Q: The target is a cadherin domain of human Cadherin-23: SNASYEAAILENLALGTEIVRVQAYSIDNLNQITYRFNAYTSTQAKALFKIDAITGVITVQGLVDREKGDFYTLTVVADDGGPKVDSTVKVYITVLDENDNSPRF

The starting antibody Fv is: VH: QVQLQQWGAGLLKPSETLSLTCAVYGGSFTNVFLSWIRQPPGKGLEWIGEILDLRYINYNPSLKSRVTMSVDTSKNQFSLKVSSVTAADTAVYFCARRELGYGESDVWGKGTTVTVSS VL: QSVLTQPPSASGTPGQRVSISCSGSSSNIGSTIVWWYQQLPGTAPKLLIFFNDNRPSGVPDRFSGSKSGTSASLAISGLRSEDEADYYCAARDSRDGSNVFGTGTKVTVL

Here is the predicted structure of the unmutated complex.
Amino acid sequence: SNASYEAAILENLALGTEIVRVQAYSIDNLNQITYRFNAYTSTQAKALFKIDAITGVITVQGLVDREKGDFYTLTVVADDGGPKVDSTVKVYITVLDENDNSPRF
Amino acid sequence: QVQLQQWGAGLLKPSETLSLTCAVYGGSFTNVFLSWIRQPPGKGLEWIGEILDLRYINYNPSLKSRVTMSVDTSKNQFSLKVSSVTAADTAVYFCARRELGYGESDVWGKGTTVTVSS
Amino acid sequence: QSVLTQPPSASGTPGQRVSISCSGSSSNIGSTIVWWYQQLPGTAPKLLIFFNDNRPSGVPDRFSGSKSGTSASLAISGLRSEDEADYYCAARDSRDGSNVFGTGTKVTVL
């Protein structure tokens, strides 16, 4: 089975807000792992979301407006610099309506 | 590893308020959907509502006027109230918890049978 | 639409392949991802497939999911007696953010 990541965010999230962290492991423990979105990630998603190449942290870099899109799939490549096939993982992001929030307690 | 334990009154008269509680063992309330789902006898599953991170709540539109969900973080519990019950609210009620982030954690309670007398 | 339509039943003999359809709309299956749940008699539902075609740890690879357009499908290859259960698809409706379950399919092993 392939593991995946899921996040759910409210629309109009402030720029720089952390959404989720992707984490991969290198068997040799000597390899650095770098992260990037690949070509299967849409141009719209790349405009809204950024991944830190070293930490794997995904953040908001554009205004998230649920009426323009309420669901995104990010395809993340984890590259350990070795001669093997790069690993990929999907990150699914659901955008929730800010007006659905209700006070509780 | 996460376990859900649920309880509440199982026999109600019409017009009463249904009140159920679900306790979460071995898991947090951060970055998770907490949900209630019901299943009338011999019928399918019906989503009632969900809470995310104490900041987001959404209910089934057909039930919204009668349903309230809440969270008590000090007790690691979340609750469902359905007001003005009728025989149509007779069902097995399940609580569920789904983690966001890595993996596929989706855990359900064992269910509570609620019967509304006619 | 707020309904995901499934056939009420499906059946097969041990070793056969059984497929269950889940028919939705552009506002649910067509725009979001699909989950599948297995409900054994007298028990709570259990996650079987998430994100259209992913299997949780412990789910045999003879269970597979797929999605095309506004429809999804669950396939059980190598059917076994323990697969006799009710199966439900689920998806989020993009219009109001609600979750919708399918009508359910009872699988019988002959």

How does it sit?

A: These binders were never made or tested, so all structures and outcomes are predictions. Numbering is sequential along each chain; antibody residues carry HC (heavy chain) or LC (light chain), and unlabelled residues are the target's.

HC Phe33, Leu52 and Tyr56 cover a hydrophobic patch of Ala8, Leu10 and Leu96. In CDR-H3, HC Arg98 forms a salt bridge with Glu6, HC Gly101 pairs with its backbone, and HC Leu100 lies along that strand. LC Ile33 and Phe51 meet Tyr92.

Q: What does HC V32S + HC L52F + LC F51L do?

A: Computed binding goes up slightly, making this mutant the current lead. The larger HC Phe52 keeps Ala8 and reaches Leu96, while LC Leu51 keeps Glu6 and Tyr92 but leaves Ser4 and Tyr5. HC position 32 makes no lasting contact either way. Better coverage of the hydrophobic patch may help, but no substitution is isolated.

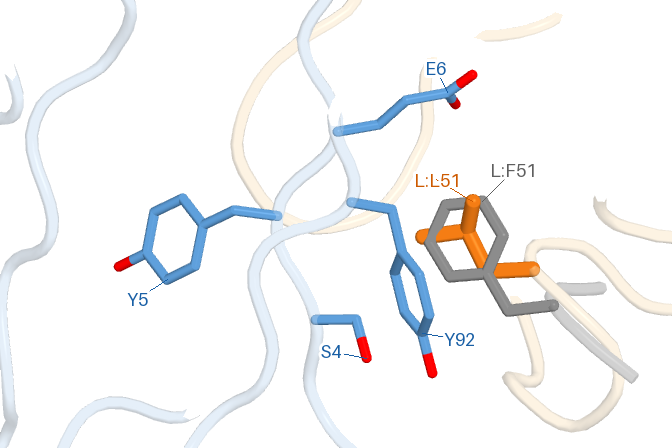
LC F51L beside Ser4, Tyr5, Glu6 and Tyr92, with the old side chain gray, the new orange and the target's residues blue. In every panel, a dashed line is a polar contact in that particular model; the text follows the consensus of the predictions, so the two can differ.

Q: And HC Y102L?

A: The score is about level, so the current lead stays. Leucine rests against Ala3 and Tyr5 as tyrosine does, suggesting the ring is dispensable.

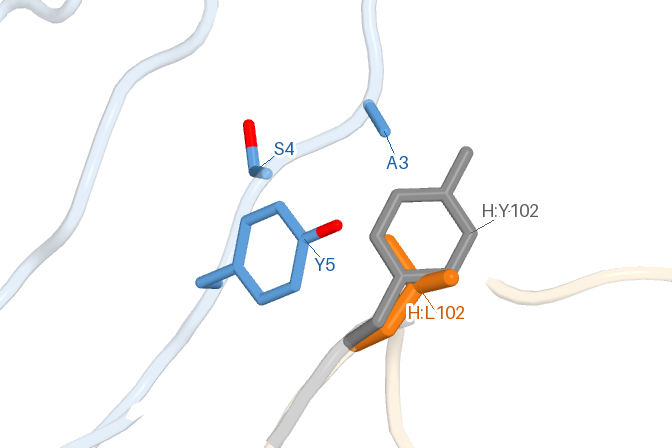
HC Y102L beside Ala3, Ser4 and Tyr5.

Q: What about HC Y56H + HC G101H + LC L51K?

A: It is inferior by the score. HC His56 trades Leu10 for hydrogen bonds to Asp97, and LC Lys51 adds bonds to Ser4. However, HC His101 loses glycine's backbone bond to Glu6 and the pose shifts, which may outweigh those gains.

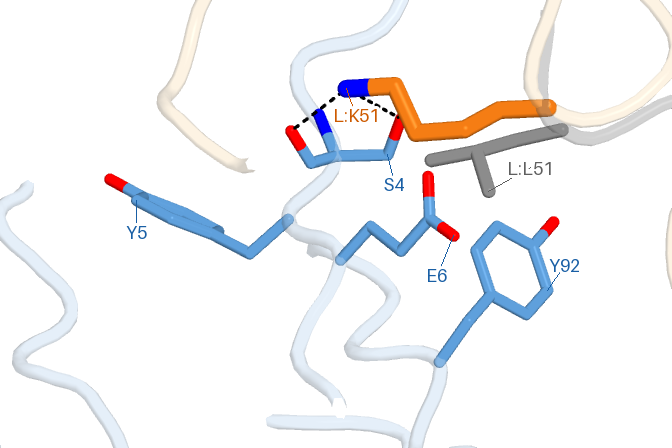
LC L51K beside Ser4, Glu6 and Tyr92.

Q: HC F52Y + HC Y102L + LC N54Q?

A: This is expected to hurt. HC Tyr52 keeps phenylalanine's contacts, but HC Leu102 leaves Ala3, and LC Gln54 loses Asn2 and a hydrogen bond to Ser4. Since HC Y102L alone is neutral, the cost probably involves its companions.

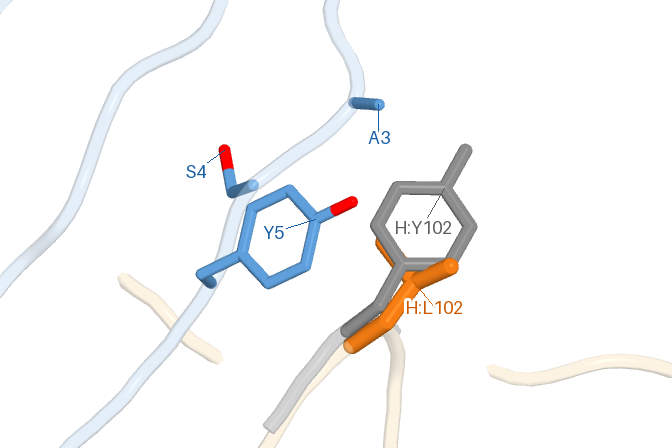
HC Y102L near Ala3, Ser4 and Tyr5.

Q: How does HC I57T fare?

A: Computed binding hardly moves. Isoleucine's packing against Asn101, Ser102 and Pro103 gives way to a backbone hydrogen bond to Asn99, apparently an even trade.

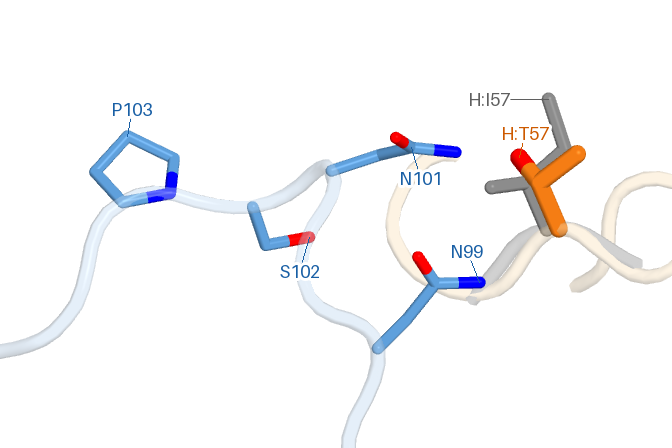
HC I57T beside Asn99, Asn101, Ser102 and Pro103.

Q: And LC S94W?

A: It is expected to make little difference. Tryptophan keeps the backbone bond to Arg66, which needs no particular side chain, and leans on Asp70 without evident benefit.

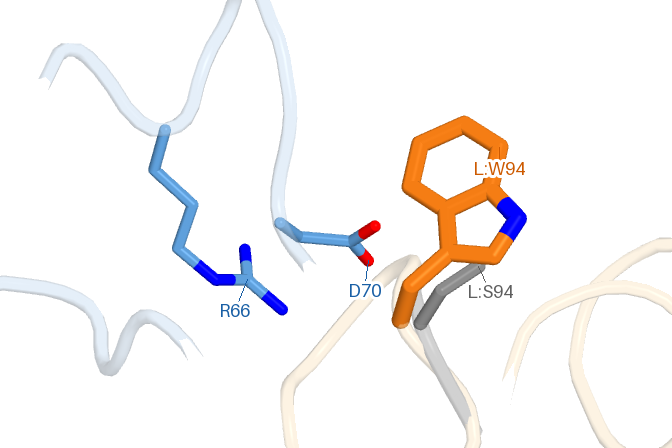
LC S94W beside Arg66 and Asp70.

Q: What of HC F33M + HC R55M + LC L51Y?

A: Computed binding goes down sharply. HC Met33 loses the ring's hold on Ala8 and Leu96, HC Met55 only grazes Leu10 where arginine packs, and the pose shifts. LC Tyr51 gains Phe71 and a hydrogen bond to Glu6, but uncovering the hydrophobic patch probably costs more.

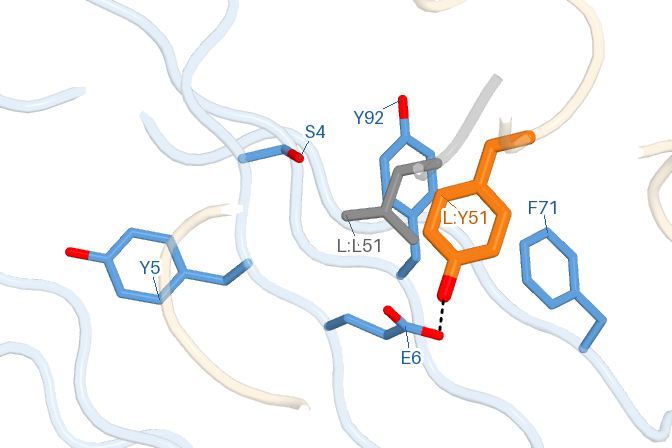
LC L51Y beside Glu6, Phe71 and Tyr92.

Q: HC I57L + HC Y102I + LC R92S?

A: This mutant is far inferior by the score. Both HC positions keep their partners, and LC Ser92 loses only arginine's faint contact with Thr94 and Leu96. The pose shifts, but the contacts don't explain so large a drop.

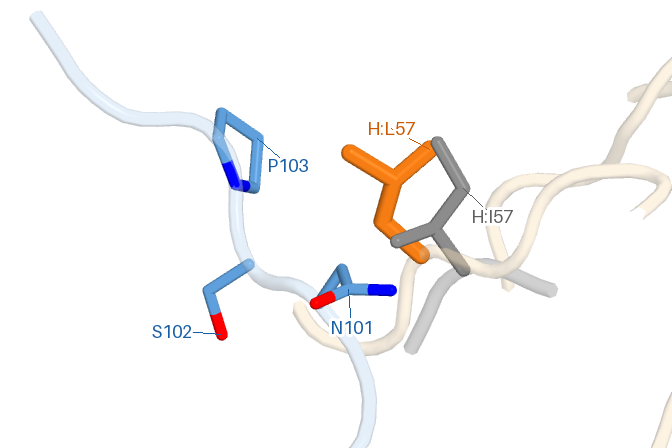
HC I57L beside Asn101, Ser102 and Pro103.

Q: What happens with HC R55L + HC Y56N + LC L51Y?

A: Computed binding goes down, and the antibody sits differently. Both HC positions leave Leu10, and the small, polar HC Asn56 also leaves Leu96. LC Tyr51 moves from Glu6 and Tyr92 to Thr94 and Leu96. The original HC pair may help anchor the pose.

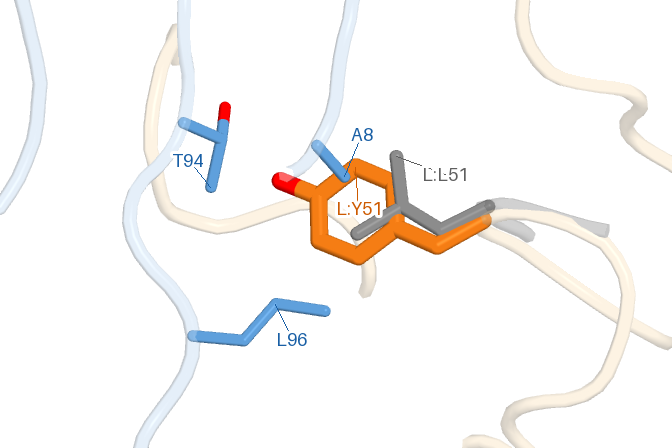
LC L51Y near Ala8, Thr94 and Leu96, with the old binder laid onto the new pose.

Q: HC F52Y + HC Y102K + LC I33T?

A: By the score, it roughly ties the current lead. HC Tyr52 adds a hydrogen bond to Ala8's backbone, and LC Thr33 touches Tyr92 as well as Phe71. HC Lys102 keeps Tyr5 but loses Ala3, so small changes may cancel.

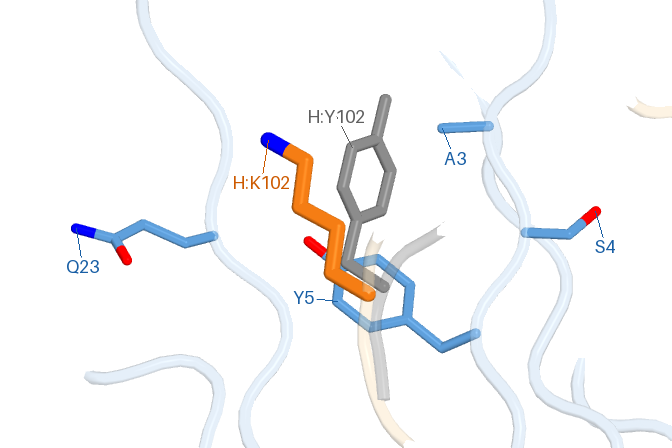
HC Y102K beside Ala3, Tyr5 and Gln23.

Q: And LC T32H?

A: It is superior by the score and becomes the current lead. Threonine has no stable contact, whereas histidine hydrogen-bonds to Asp70 and packs against Phe71. LC Ser94 also gains a bond to Asp70. A polar ring seems well matched to an acid beside an aromatic residue.

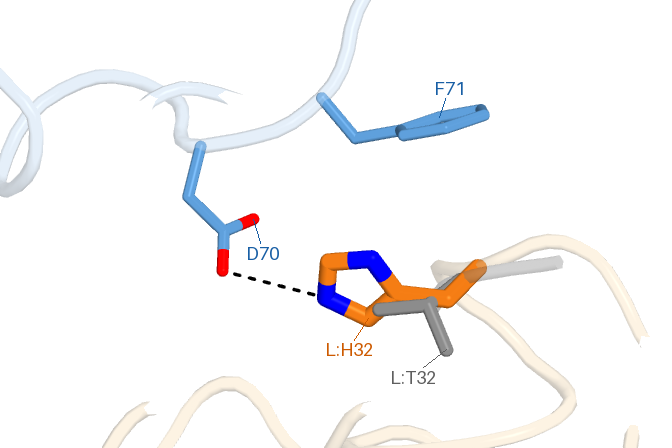
LC T32H beside Asp70 and Phe71.

Q: What about HC S32V + LC I33V + LC L51F?

A: Computed binding holds steady, and the current lead stays. HC position 32 remains off the target, LC Val33 keeps Phe71 and Tyr92, and LC Phe51 covers Ser4, Glu6 and Tyr92, as leucine now does.

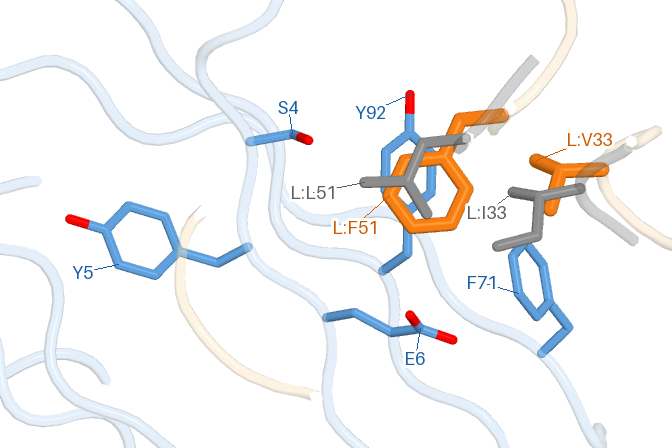
LC L51F + LC I33V beside Ser4, Glu6, Phe71 and Tyr92.

Q: HC F52Y + LC H32S + LC N54Y?

A: Together they are expected to hurt. HC Tyr52 again bonds to Ala8's backbone, and LC position 54 stays marginal. LC Ser32 loses the Asp70 bond and most contact with Phe71, a possible cost that this mutant cannot isolate.

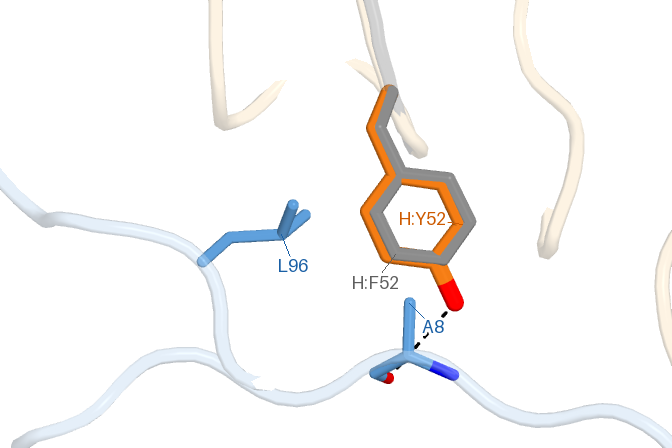
HC F52Y beside Ala8 and Leu96.

Q: How about HC I57H + HC G101R + LC S94R?

A: Computed binding goes down. HC His57 adds bonds to the backbone of Asn101 and Ser102, and LC Arg94 turns a hydrogen bond with Asp70 into a salt bridge. But replacing HC Gly101 again removes the pairing with Glu6, suggesting a side chain fits poorly there.

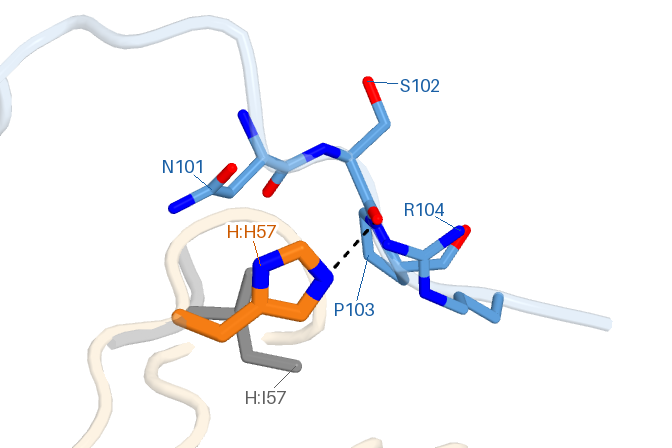
HC I57H beside Asn101, Ser102 and Pro103.

Q: HC R98H + HC Y102M + LC S94Y?

A: The score rates it inferior. HC His98 reduces the Glu6 salt bridge to a hydrogen bond, plausibly costly since histidine is mostly uncharged. HC Met102 loses Ala3, LC Tyr94 trades its Asp70 bond for one to Glu67's backbone, and the pose shifts.

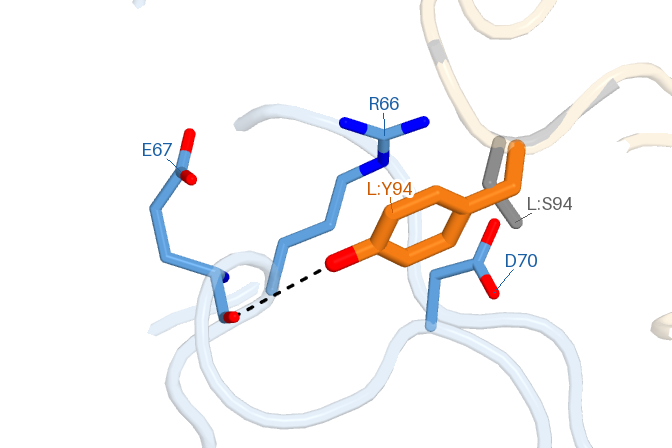
LC S94Y beside Arg66, Glu67 and Asp70.

Q: And HC I57T + HC Y102Q + LC N54Q?

A: Little change is expected. HC Thr57 gives up isoleucine's loop packing, while HC Gln102 loses Ala3 but hydrogen-bonds to Tyr5. LC Gln54 remains peripheral. New backbone bonds from HC Leu54 and Arg55 to the target's Arg104 may compensate.

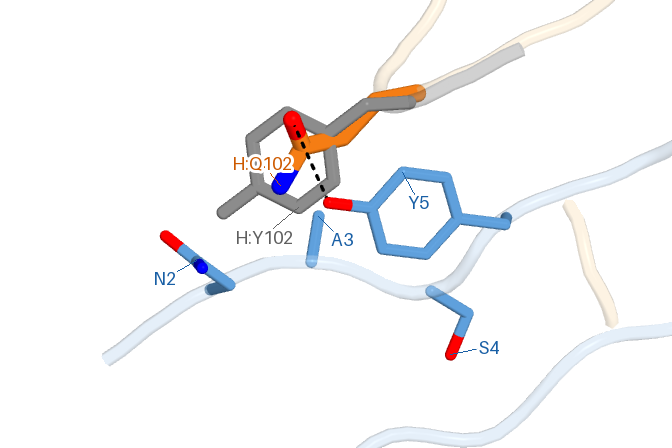
HC Y102Q beside Ala3, Ser4 and Tyr5.

Q: HC I57T + HC Y102H + LC H32S?

A: Computed binding is about unchanged. HC Thr57 loosens the loop contact and LC Ser32 again loses Asp70. HC His102 adds a bond to Ala3's backbone, and HC Asn58 and HC Lys64 bond to Asn101, perhaps offsetting those losses.

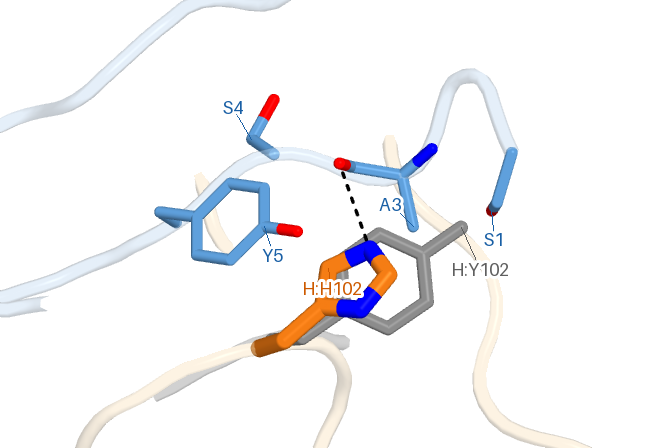
HC Y102H beside Ser1, Ala3 and Tyr5.

Q: What does HC F33W + HC R55M + LC N54Y do?

A: It is expected to hurt badly. The bulkier HC Trp33 keeps Leu96 but loses Ala8, and HC Met55 scarcely reaches Leu10. LC Tyr54 gains packing and a hydrogen bond at Ser4, apparently too little to repay a disturbed hydrophobic patch.

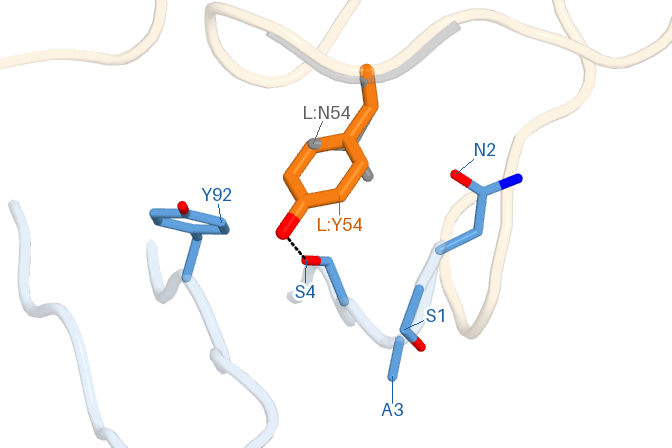
LC N54Y beside Asn2, Ala3 and Ser4.

Q: And HC D106E + LC I33V + LC L51F?

A: It is slightly superior by the score and becomes the current lead. Both LC positions keep their partners, and neither acid at HC position 106 holds the target, so contacts don't explain the gain. The same LC pair is neutral alongside HC S32V, which hints at a role for HC Glu106 without isolating it.

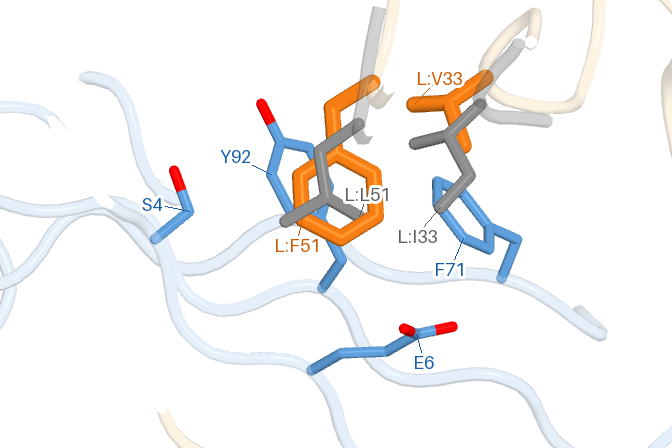
LC L51F + LC I33V near Ser4, Glu6, Phe71 and Tyr92.

Q: Which design is best overall?

A: That mutant, whose computed binding is far above the start's, with a confidently predicted interface. It carries HC V32S + HC L52F + HC D106E + LC T32H + LC I33V, with LC Phe51 restored.

Its sequence is: VH: QVQLQQWGAGLLKPSETLSLTCAVYGGSFTNSFLSWIRQPPGKGLEWIGEIFDLRYINYNPSLKSRVTMSVDTSKNQFSLKVSSVTAADTAVYFCARRELGYGESEVWGKGTTVTVSS VL: QSVLTQPPSASGTPGQRVSISCSGSSSNIGSHVVWWYQQLPGTAPKLLIFFNDNRPSGVPDRFSGSKSGTSASLAISGLRSEDEADYYCAARDSRDGSNVFGTGTKVTVL

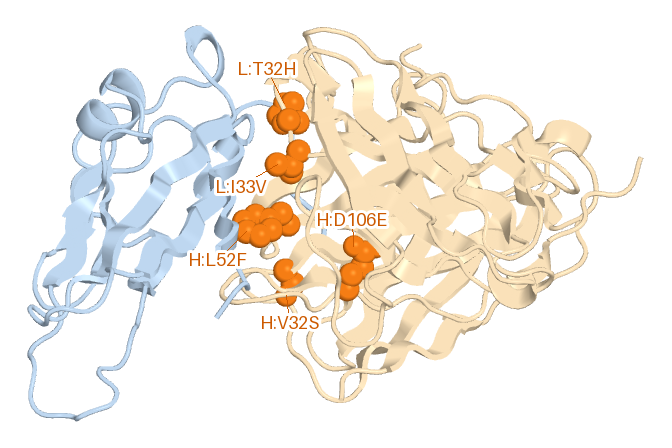
The final complex, with the target pale blue, the binder pale orange and side chains that differ from the start as orange spheres.

Q: What does this target want from a binder?

A: The predictions favor covering Ala8, Leu10 and Leu96 with the rings of HC Phe33, Phe52 and Tyr56, flanked by HC Arg55. At Glu6 they favor the positive charge of HC Arg98 and the unencumbered backbone of HC Gly101. The clearest single gain is the polar ring of LC His32 against Asp70 and Phe71, while hydrophobic residues at LC positions 33 and 51 suit Tyr92. HC positions 57 and 102 and LC position 94 tolerate some variety.

They disfavor mutants that replace HC Phe33 and Arg55 together, or that remove HC Tyr56, HC Arg98, HC Gly101 or LC Arg92, though all that evidence comes from combined substitutions. Extra hydrogen bonds elsewhere are not expected to rescue a weakened hold on the hydrophobic patch or Glu6.